Designing a minibinder against a Methanothrix acylphosphatase

The target is acylphosphatase from an unclassified Methanothrix, possibly a single domain of the protein.

Target sequence: MRKIEIDIRGPKVVGVGSRPFLFLNAINLGIGRFFASNATDGVVVRVDGDDADIDRYVELVRSAFPDHAEVDGIEVADYEGKVMEASLFLQLLQLEMIEICTSALLRRREQEPSSP

Starting binder, 86 residues: NEEFEEEFEEIEEEFEEVEEEDIFELMRKVLKILRAIKRDIDKILKIIQENGDDDKAWKKLKKRLKVLQKVTKILTKLLIKEIKSQ

Folding the sequences together gives this model.
């Protein structure tokens, strides 16, 4: 078991679907503890998993990016804190999705003329 | 004992009686609560990002996630009601 933090920086890392992309790749490799957060010019990822899965994940992070991403650098370091269960991170992503959908629906309602 | 819990309890009561024409108003209320919880969670997550062993921050996070689950369930039900009404 190994815990790492991955710091992904670039002009197009935030706002291009990086956190869901990084999450799905981790889950597909069997990593059960995952957290990702947006920073000003990048994303910080924390994972806790088997050493082999972590090694594969780092290789994947360095080689595969979401469409339209522009990455300048990737730094990997050991991490010693707790890492969120992947199921809890999924709930945070679902929250974001539901908030976006509800906001879009409410904006559409307010912009459309009422029908009788 | 958080401010979100009191606001949420009021929303649960309103949801049980919501009329189809009032769905959007209740959605707006629930969305405000959801956004407030999200902002609080984001602050807690920044604390955890800076110190991953902060037990107080993790305890707060767990409490906020429980409220979030309840809010998300109601908002999902409201979204489904709205989709069915179209």
């Amino acid at each position: 078991m190994r815990k790492i933090e991955i710091d992904i920086r670039g002009p197009k890392v935030v706002g291009v679907g990086s956190r869901p992309f990084l999450f799905l790749n981790a889950i597909n490799l069997g990593i059960g503890r995952f957290f990702a957060s947006n920073a000003t010019d990048g994303v910080v990822v924390r994972v806790d998993g088997d050493d082999a899965d972590i090694d594969r994940y780092v290789e994947l992070v360095r080689s595969a990016f979401p469409d339209h991403a522009e990455v300048d650098g990737i730094e990997v370091a050991d991490y010693e804190g707790k890492v969120m269960e992947a199921s809890l991170f999924l709930q945070l992503l679902q929250l974001e999705m539901i908030e976006i959908c509800t906001s879009a629906l409410l904006r559409r309602r307010e912009q459309e003329p009422s029908s009788p | 004992n958080e401010e979100f819990e009191e606001e949420f309890e009021e929303i649960e009561e309103e949801f049980e009686e919501v009329e189809e024409e009032d769905i959007f108003e209740l959605m707006r209320k629930v969305l405000k609560i959801l956004r407030a919880i999200k902002r609080d969670i984001d602050k807690i997550l920044k604390i955890i990002q800076e110190n991953g062993d902060d037990d107080k921050a993790w305890k707060k996070l767990k409490k906020r996630l429980k409220v979030l689950q309840k809010v998300t369930k109601i908002l999902t039900k409201l979204l489904i009601k709205e989709i069915k009404s179209q």

All structures and outcomes here are computed predictions, and none has been tested by experiment.

1. Is p.Gln49Asp, in the binder's second helix, bad news for binding? Prediction: yes, very bad news. In the starting design, our current lead, Gln49 hydrogen-bonds to target Ser37 and makes a backbone hydrogen bond with target Arg46, both on strands. With aspartate, the binder can no longer be placed with confidence. Aspartate is shorter, charged and unable to donate a side-chain hydrogen bond, so it may be a poor partner for Ser37.

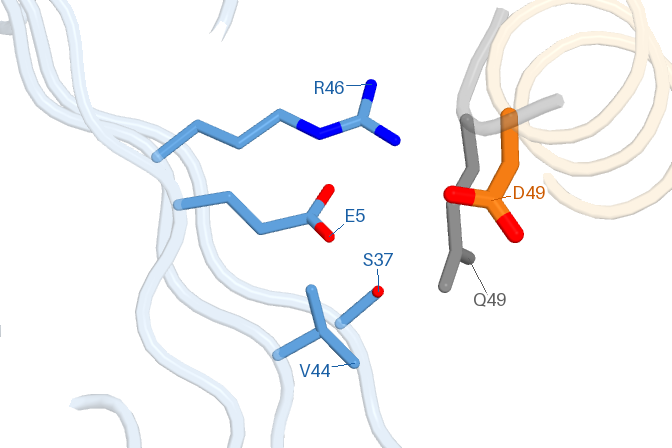
The p.Gln49Asp variant laid onto the earlier pose near target Ser37 and Arg46, with the old side chain gray, the new one orange and target residues blue. Each close-up shows one of several predicted models, with close polar atoms joined by dashes; the description keeps to bonds found in a majority of the models.

2. Would a variant combining p.Phe24Leu, p.Arg35Ile and p.Asp55Pro be preferred over the current lead? Prediction: no, the lead binds far better. On the second helix, Phe24 rests against target Leu105, Leu106 and Arg109, while Arg35 forms a salt bridge with target Glu99 and a hydrogen bond with Ser103. On the third, Asp55 pairs with target Lys82. The variant gives up an aromatic ring and both charges, and has no reliable pose. We cannot apportion the blame among the three replacements.

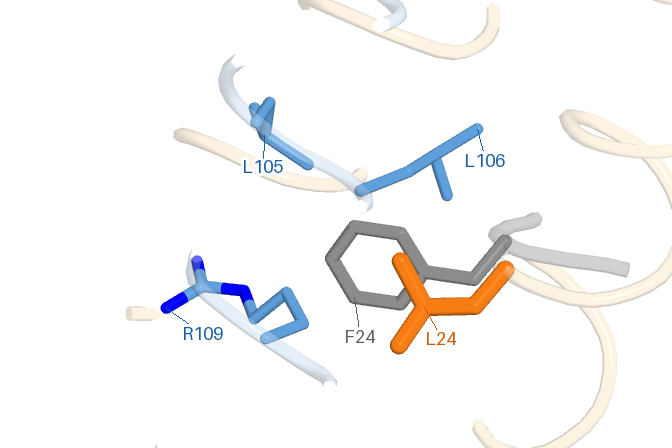
The p.Phe24Leu replacement beside target Leu105, Leu106 and Arg109.

3. How should we characterise p.Lys73Pro, in the third helix? Prediction: impaired binding. Lys73 has no lasting contact with the target, yet the variant's placement becomes uncertain. Proline lacks the backbone hydrogen that a helix needs, so it probably distorts a stretch that presents the binder's Thr72 and Leu75 to target Ile98.

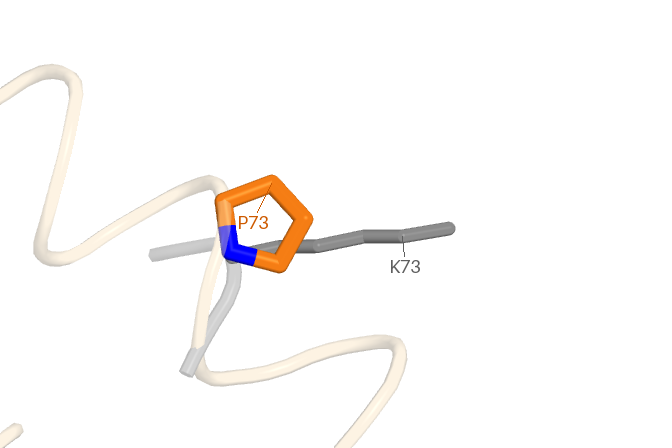
The p.Lys73Pro replacement, with no target residue near enough to draw.

4. After p.Gln69His, does binding go down? Prediction: yes, it does. Gln69, on the third helix, lies against target Gln91 and hydrogen-bonds to it, whereas the histidine variant yields no dependable complex. Histidine can form hydrogen bonds too, but its rigid ring may not bring a donor or acceptor to the spot that a flexible chain reaches.

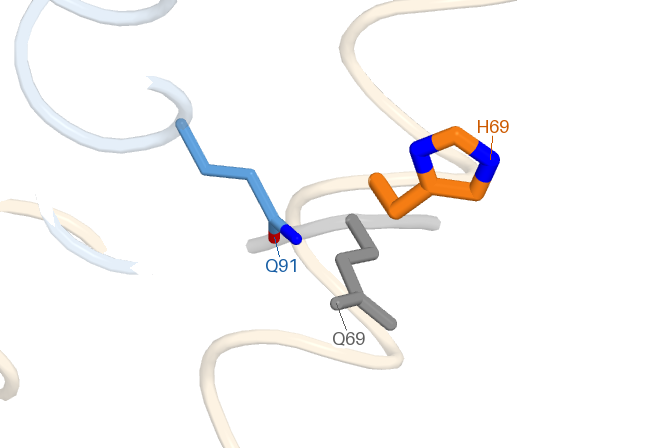
The p.Gln69His replacement beside target Gln91.

5. How would we rate p.Ile48Val, in the second helix? Prediction: harmful, most likely. Ile48 engages the target through a backbone hydrogen bond with Arg46. Valine has the same backbone and only one carbon fewer, yet the binder loses its well-defined position. The contacts alone do not explain this.

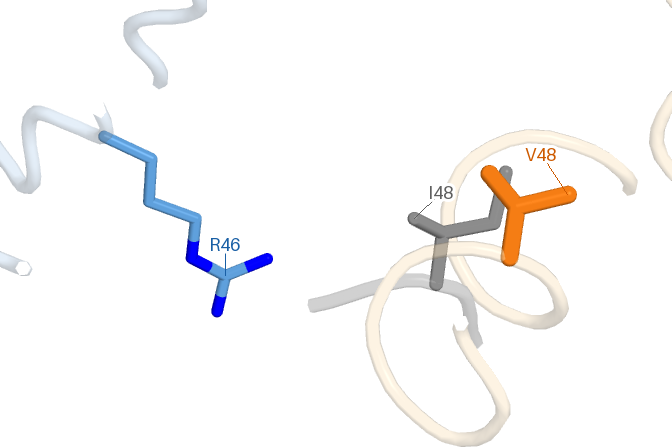
The p.Ile48Val replacement beside target Arg46.

6. Is p.Leu26Val, in the same helix, bad news for the binder? Prediction: yes, binding is weaker. Leu26 does not consistently touch the target, and the variant cannot be docked with any assurance. Valine branches close to the backbone and suits helices less well than leucine, so the cost may lie in the binder's own fold.

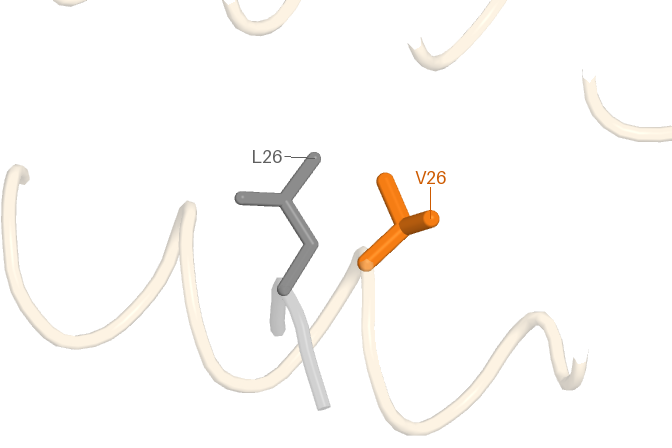
The p.Leu26Val replacement, with no target residue within drawing range.

7. Would we prefer p.Leu34Ala, p.Arg35His and p.Lys38Phe together over the current lead? Prediction: no, the lead binds much better. These second-helix residues face a target helix, with Leu34 against Leu95 and Glu99, Arg35 bonded to Glu99 and Ser103, and Lys38 along Leu95. No convincing pose survives. Alanine removes bulk, histidine is short and mostly uncharged, and phenylalanine puts a rigid ring in place of a flexible chain. Both variants that replace Arg35 fare very badly, but neither isolates it.

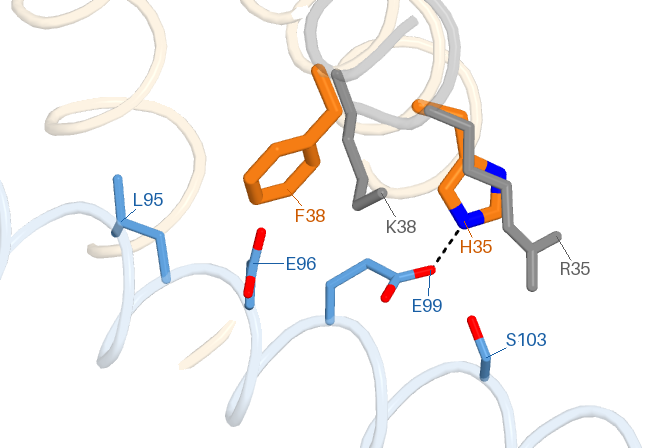
The p.Lys38Phe and p.Arg35His replacements beside target Leu95, Glu96, Glu99 and Ser103.

8. What is the binding outcome of p.Asp55Glu? Prediction: essentially unchanged binding. Asp55, early in the third helix, forms a salt bridge with Lys82 in a target loop. Glutamate keeps the charge but is one carbon longer and only grazes that lysine. This suggests that a close ion pair here contributes little, and the lead keeps its aspartate.

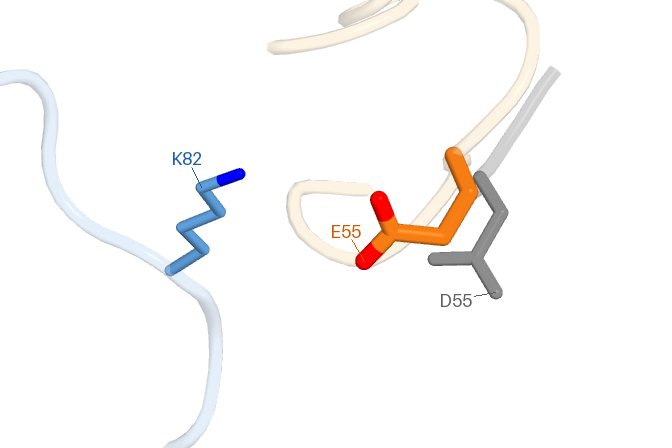
The p.Asp55Glu replacement beside target Lys82.

9. Does binding fall after p.Leu31Ala? Prediction: yes, it falls. Leu31 sits in the second helix and nestles against target Glu99, Thr102 and Ser103. With alanine, the arrangement of the two proteins is in doubt. Even polar residues offer carbon surface to pack against, and a lone methyl group is probably too small to cover it.

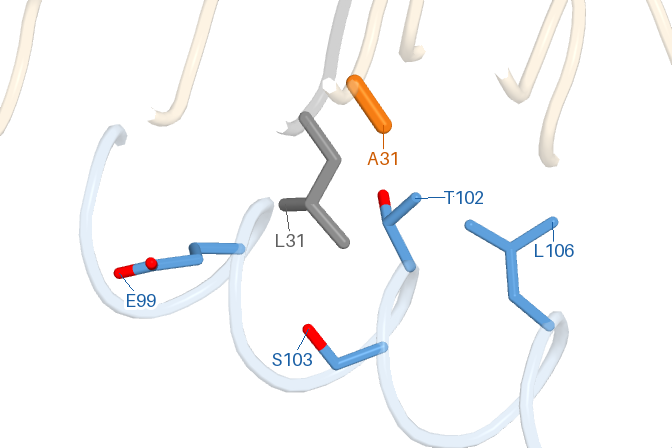
The p.Leu31Ala replacement beside target Glu99, Thr102, Ser103 and Leu106.

10. How does p.Ile48Tyr rate as a modification? Prediction: probably harmful. The lead has its backbone hydrogen bond between Ile48 and target Arg46, while the tyrosine variant has no trustworthy pose. A smaller and a larger side chain have now both done worse here. Perhaps isoleucine's particular shape helps to seat this end of the helix, although the contacts do not show how.

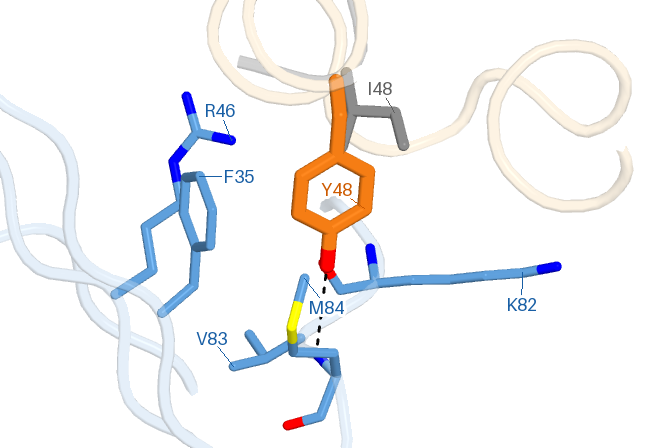
The p.Ile48Tyr replacement near target Phe35, Arg46, Lys82, Val83 and Met84.

11. Is p.Leu68Phe, in the third helix, bad news for binding? Prediction: no, it is very good news. Leu68 packs against only target Leu95, whereas phenylalanine spans Gln94, Leu95 and Ile98. The broad ring appears to fill out a largely hydrophobic patch that leucine only partly covers. The binder's Leu34 also gains contact with Ile98, although Leu31 leaves Glu99 and Gly52 loses a backbone hydrogen bond with target Lys82. This variant becomes the current lead.

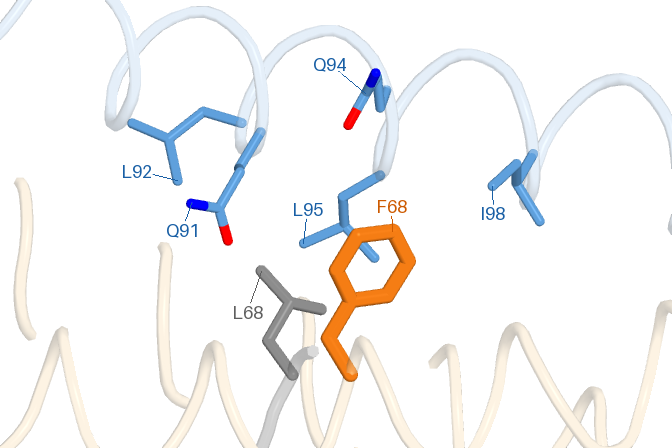
The p.Leu68Phe replacement among target Gln91, Leu92, Gln94, Leu95 and Ile98.

12. Would the p.Ile47Glu variant be preferred for engaging the target? Prediction: no, the current lead binds better. Neither side chain at this second-helix position holds a contact with the target, but the interface shifts. The binder's Leu34 loses target Ile98 and Glu99, and Ile48 loses its bond with Arg46. In exchange, Leu31, Ile41 and Asp53 meet target Glu99, Leu92 and Lys82, respectively. A charge in place of a hydrophobic side chain may disturb how the binder's helices sit together. The lead keeps isoleucine.

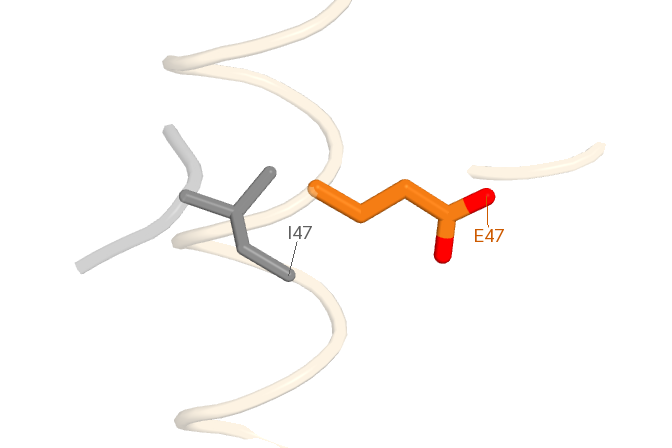
The p.Ile47Glu replacement, with no target residue close enough to appear.

13. How should we characterise p.Gly52Pro, in the loop between the second and third helices? Prediction: improved binding. Gly52 only brushes target Arg46, Tyr79 and Lys82, while proline settles against Tyr79. Proline rings pack well on aromatic side chains, and this one may also stiffen the loop. The binder's Leu31 regains target Glu99, and the gain comes despite losing the hydrogen bond between Ile48 and target Arg46. The new lead carries both Phe68 and Pro52.

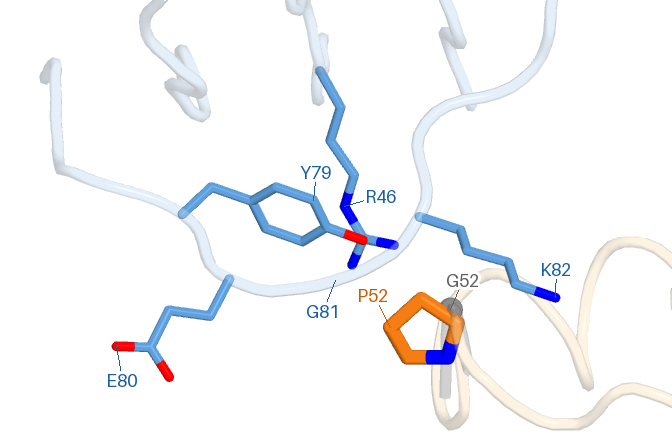
The p.Gly52Pro replacement beside target Arg46, Tyr79, Glu80, Gly81 and Lys82.

14. After p.Met27Leu, p.Ile41Val and p.Glu82Tyr together, does binding go down? Prediction: no, it goes up instead. On the second helix, Leu27 keeps methionine's contact with target Leu106 but drops Leu105. Val41 packs against target Leu95, where isoleucine barely reached Leu92 and Leu95. The binder's position 82, on the third helix, makes no steady contact either way. Its Ile37 and Lys38 also pick up target Leu95 and Glu96, respectively. A closer fit around Leu95 may explain the gain, but no single replacement can take the credit. All three join the current lead.

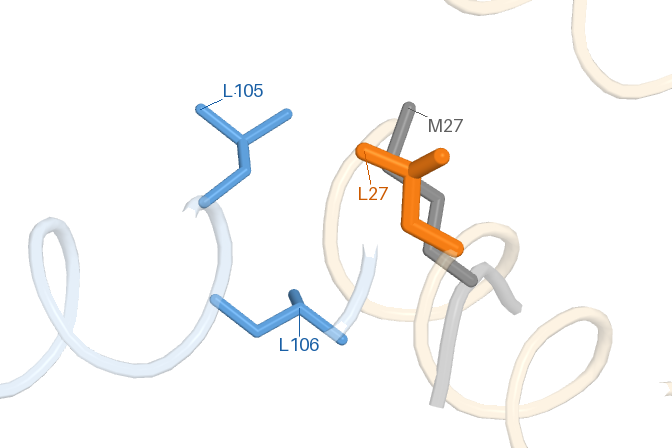
The p.Met27Leu replacement beside target Leu105 and Leu106.

15. How would we rate p.Leu79Met, late in the binder's third helix? Prediction: neutral, most likely. Leu79 scarcely reaches target Leu105, and the longer, more flexible methionine packs against it. An added contact need not help, perhaps because this one lies at the rim of the interface. The lead retains leucine.

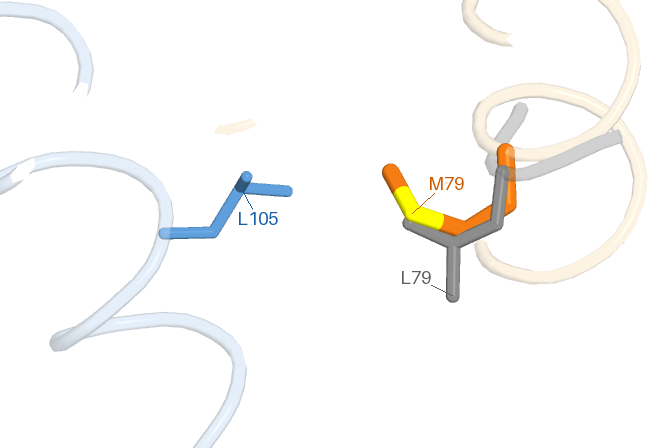
The p.Leu79Met replacement beside target Leu105.

16. Is the combination of p.Leu27Ile, p.Leu34Ile and p.Gln69Arg bad news for binding? Prediction: no, neither good nor bad. Ile27 keeps the contact with target Leu106, position 34 trades target Ile98 for Glu99, and the binder's Phe24 picks up target Leu105. Arg69 preserves the hydrogen bond to target Gln91, which fits the idea that a flexible polar chain suits this position. These replacements largely conserve the interactions, though opposing effects could cancel. None is carried forward.

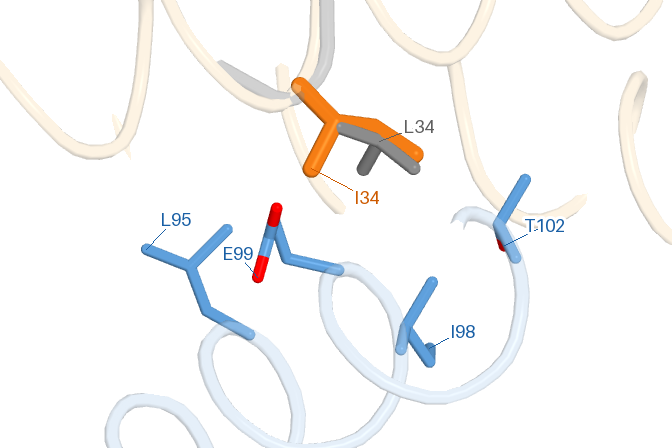
The p.Leu34Ile replacement beside target Leu95, Ile98, Glu99 and Thr102.

17. Would p.Glu50Ala be preferred over the current lead? Prediction: no, neither binds noticeably better. Position 50, near the end of the second helix, has no persistent target contact as glutamate or as alanine. Both residues are comfortable in helices, and the charge seems dispensable. The lead stays as it is.

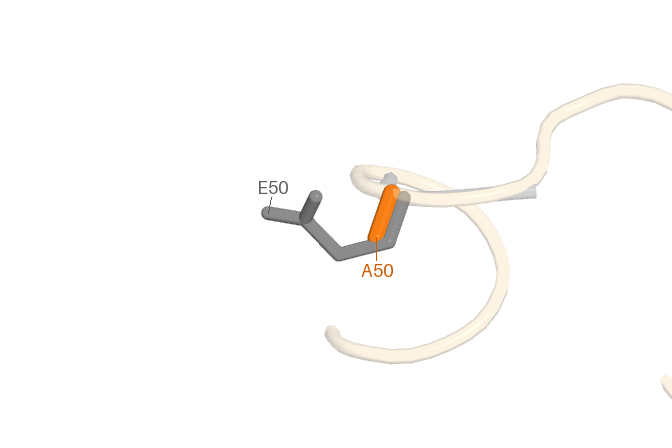
The p.Glu50Ala replacement, with no target residue nearby to draw.

The best design overall is variant 14, which carries p.Met27Leu, p.Ile41Val, p.Gly52Pro, p.Leu68Phe and p.Glu82Tyr. It is predicted to bind far better than the starting design, and its interface is modelled with confidence.

Final binder: NEEFEEEFEEIEEEFEEVEEEDIFELLRKVLKILRAIKRDVDKILKIIQENPDDDKAWKKLKKRLKVFQKVTKILTKLLIKYIKSQ

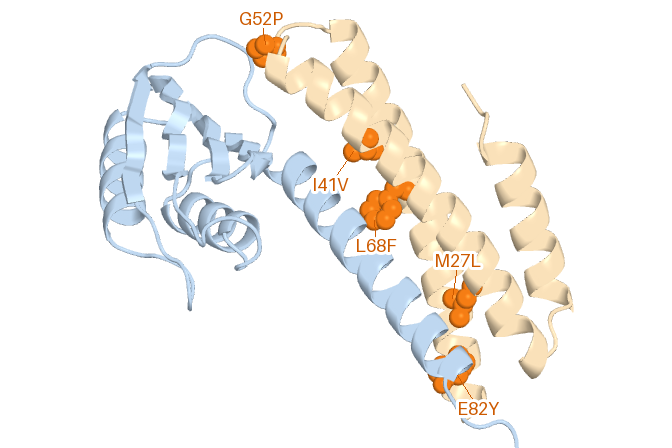
The whole final complex, with the target pale blue, the binder pale orange and the side chains that differ from the start as orange spheres.

What, then, does this target want from a binder? The predictions favor two helices that cover the target's helical surface from Leu88 to Glu110 with well-fitted hydrophobic side chains. The clearest gain comes from an aromatic ring at binder position 68, across target Gln94, Leu95 and Ile98. Around it, the binder's Leu34 meets Ile98, while Ile37, Lys38 and Val41 gather on Leu95. Position 31 needs leucine-like bulk against target Thr102 and its neighbors. Phe24 and Leu27 cover target Leu106 at one end, and Trp58 and Leu65 cover target Leu88 at the other.

Among polar residues, the predictions favor glutamine at binder position 49, by the target's strands, and a flexible hydrogen-bonding chain at 69, facing target Gln91. Arg35 is worth keeping opposite target Glu99 and Ser103, although it is never varied alone. In the binder's loop, proline at 52 suits target Tyr79. Positions 50, 55 and 79 tolerate alanine, glutamate and methionine, respectively, without benefit.

The predictions argue against aspartate at 49, histidine at 69, alanine at 31 and, in the starting design, valine or tyrosine at 48. They also warn against valine at 26, glutamate at 47 and proline within the helix at 73, where residues with no steady target contact probably help to hold the binding surface in shape.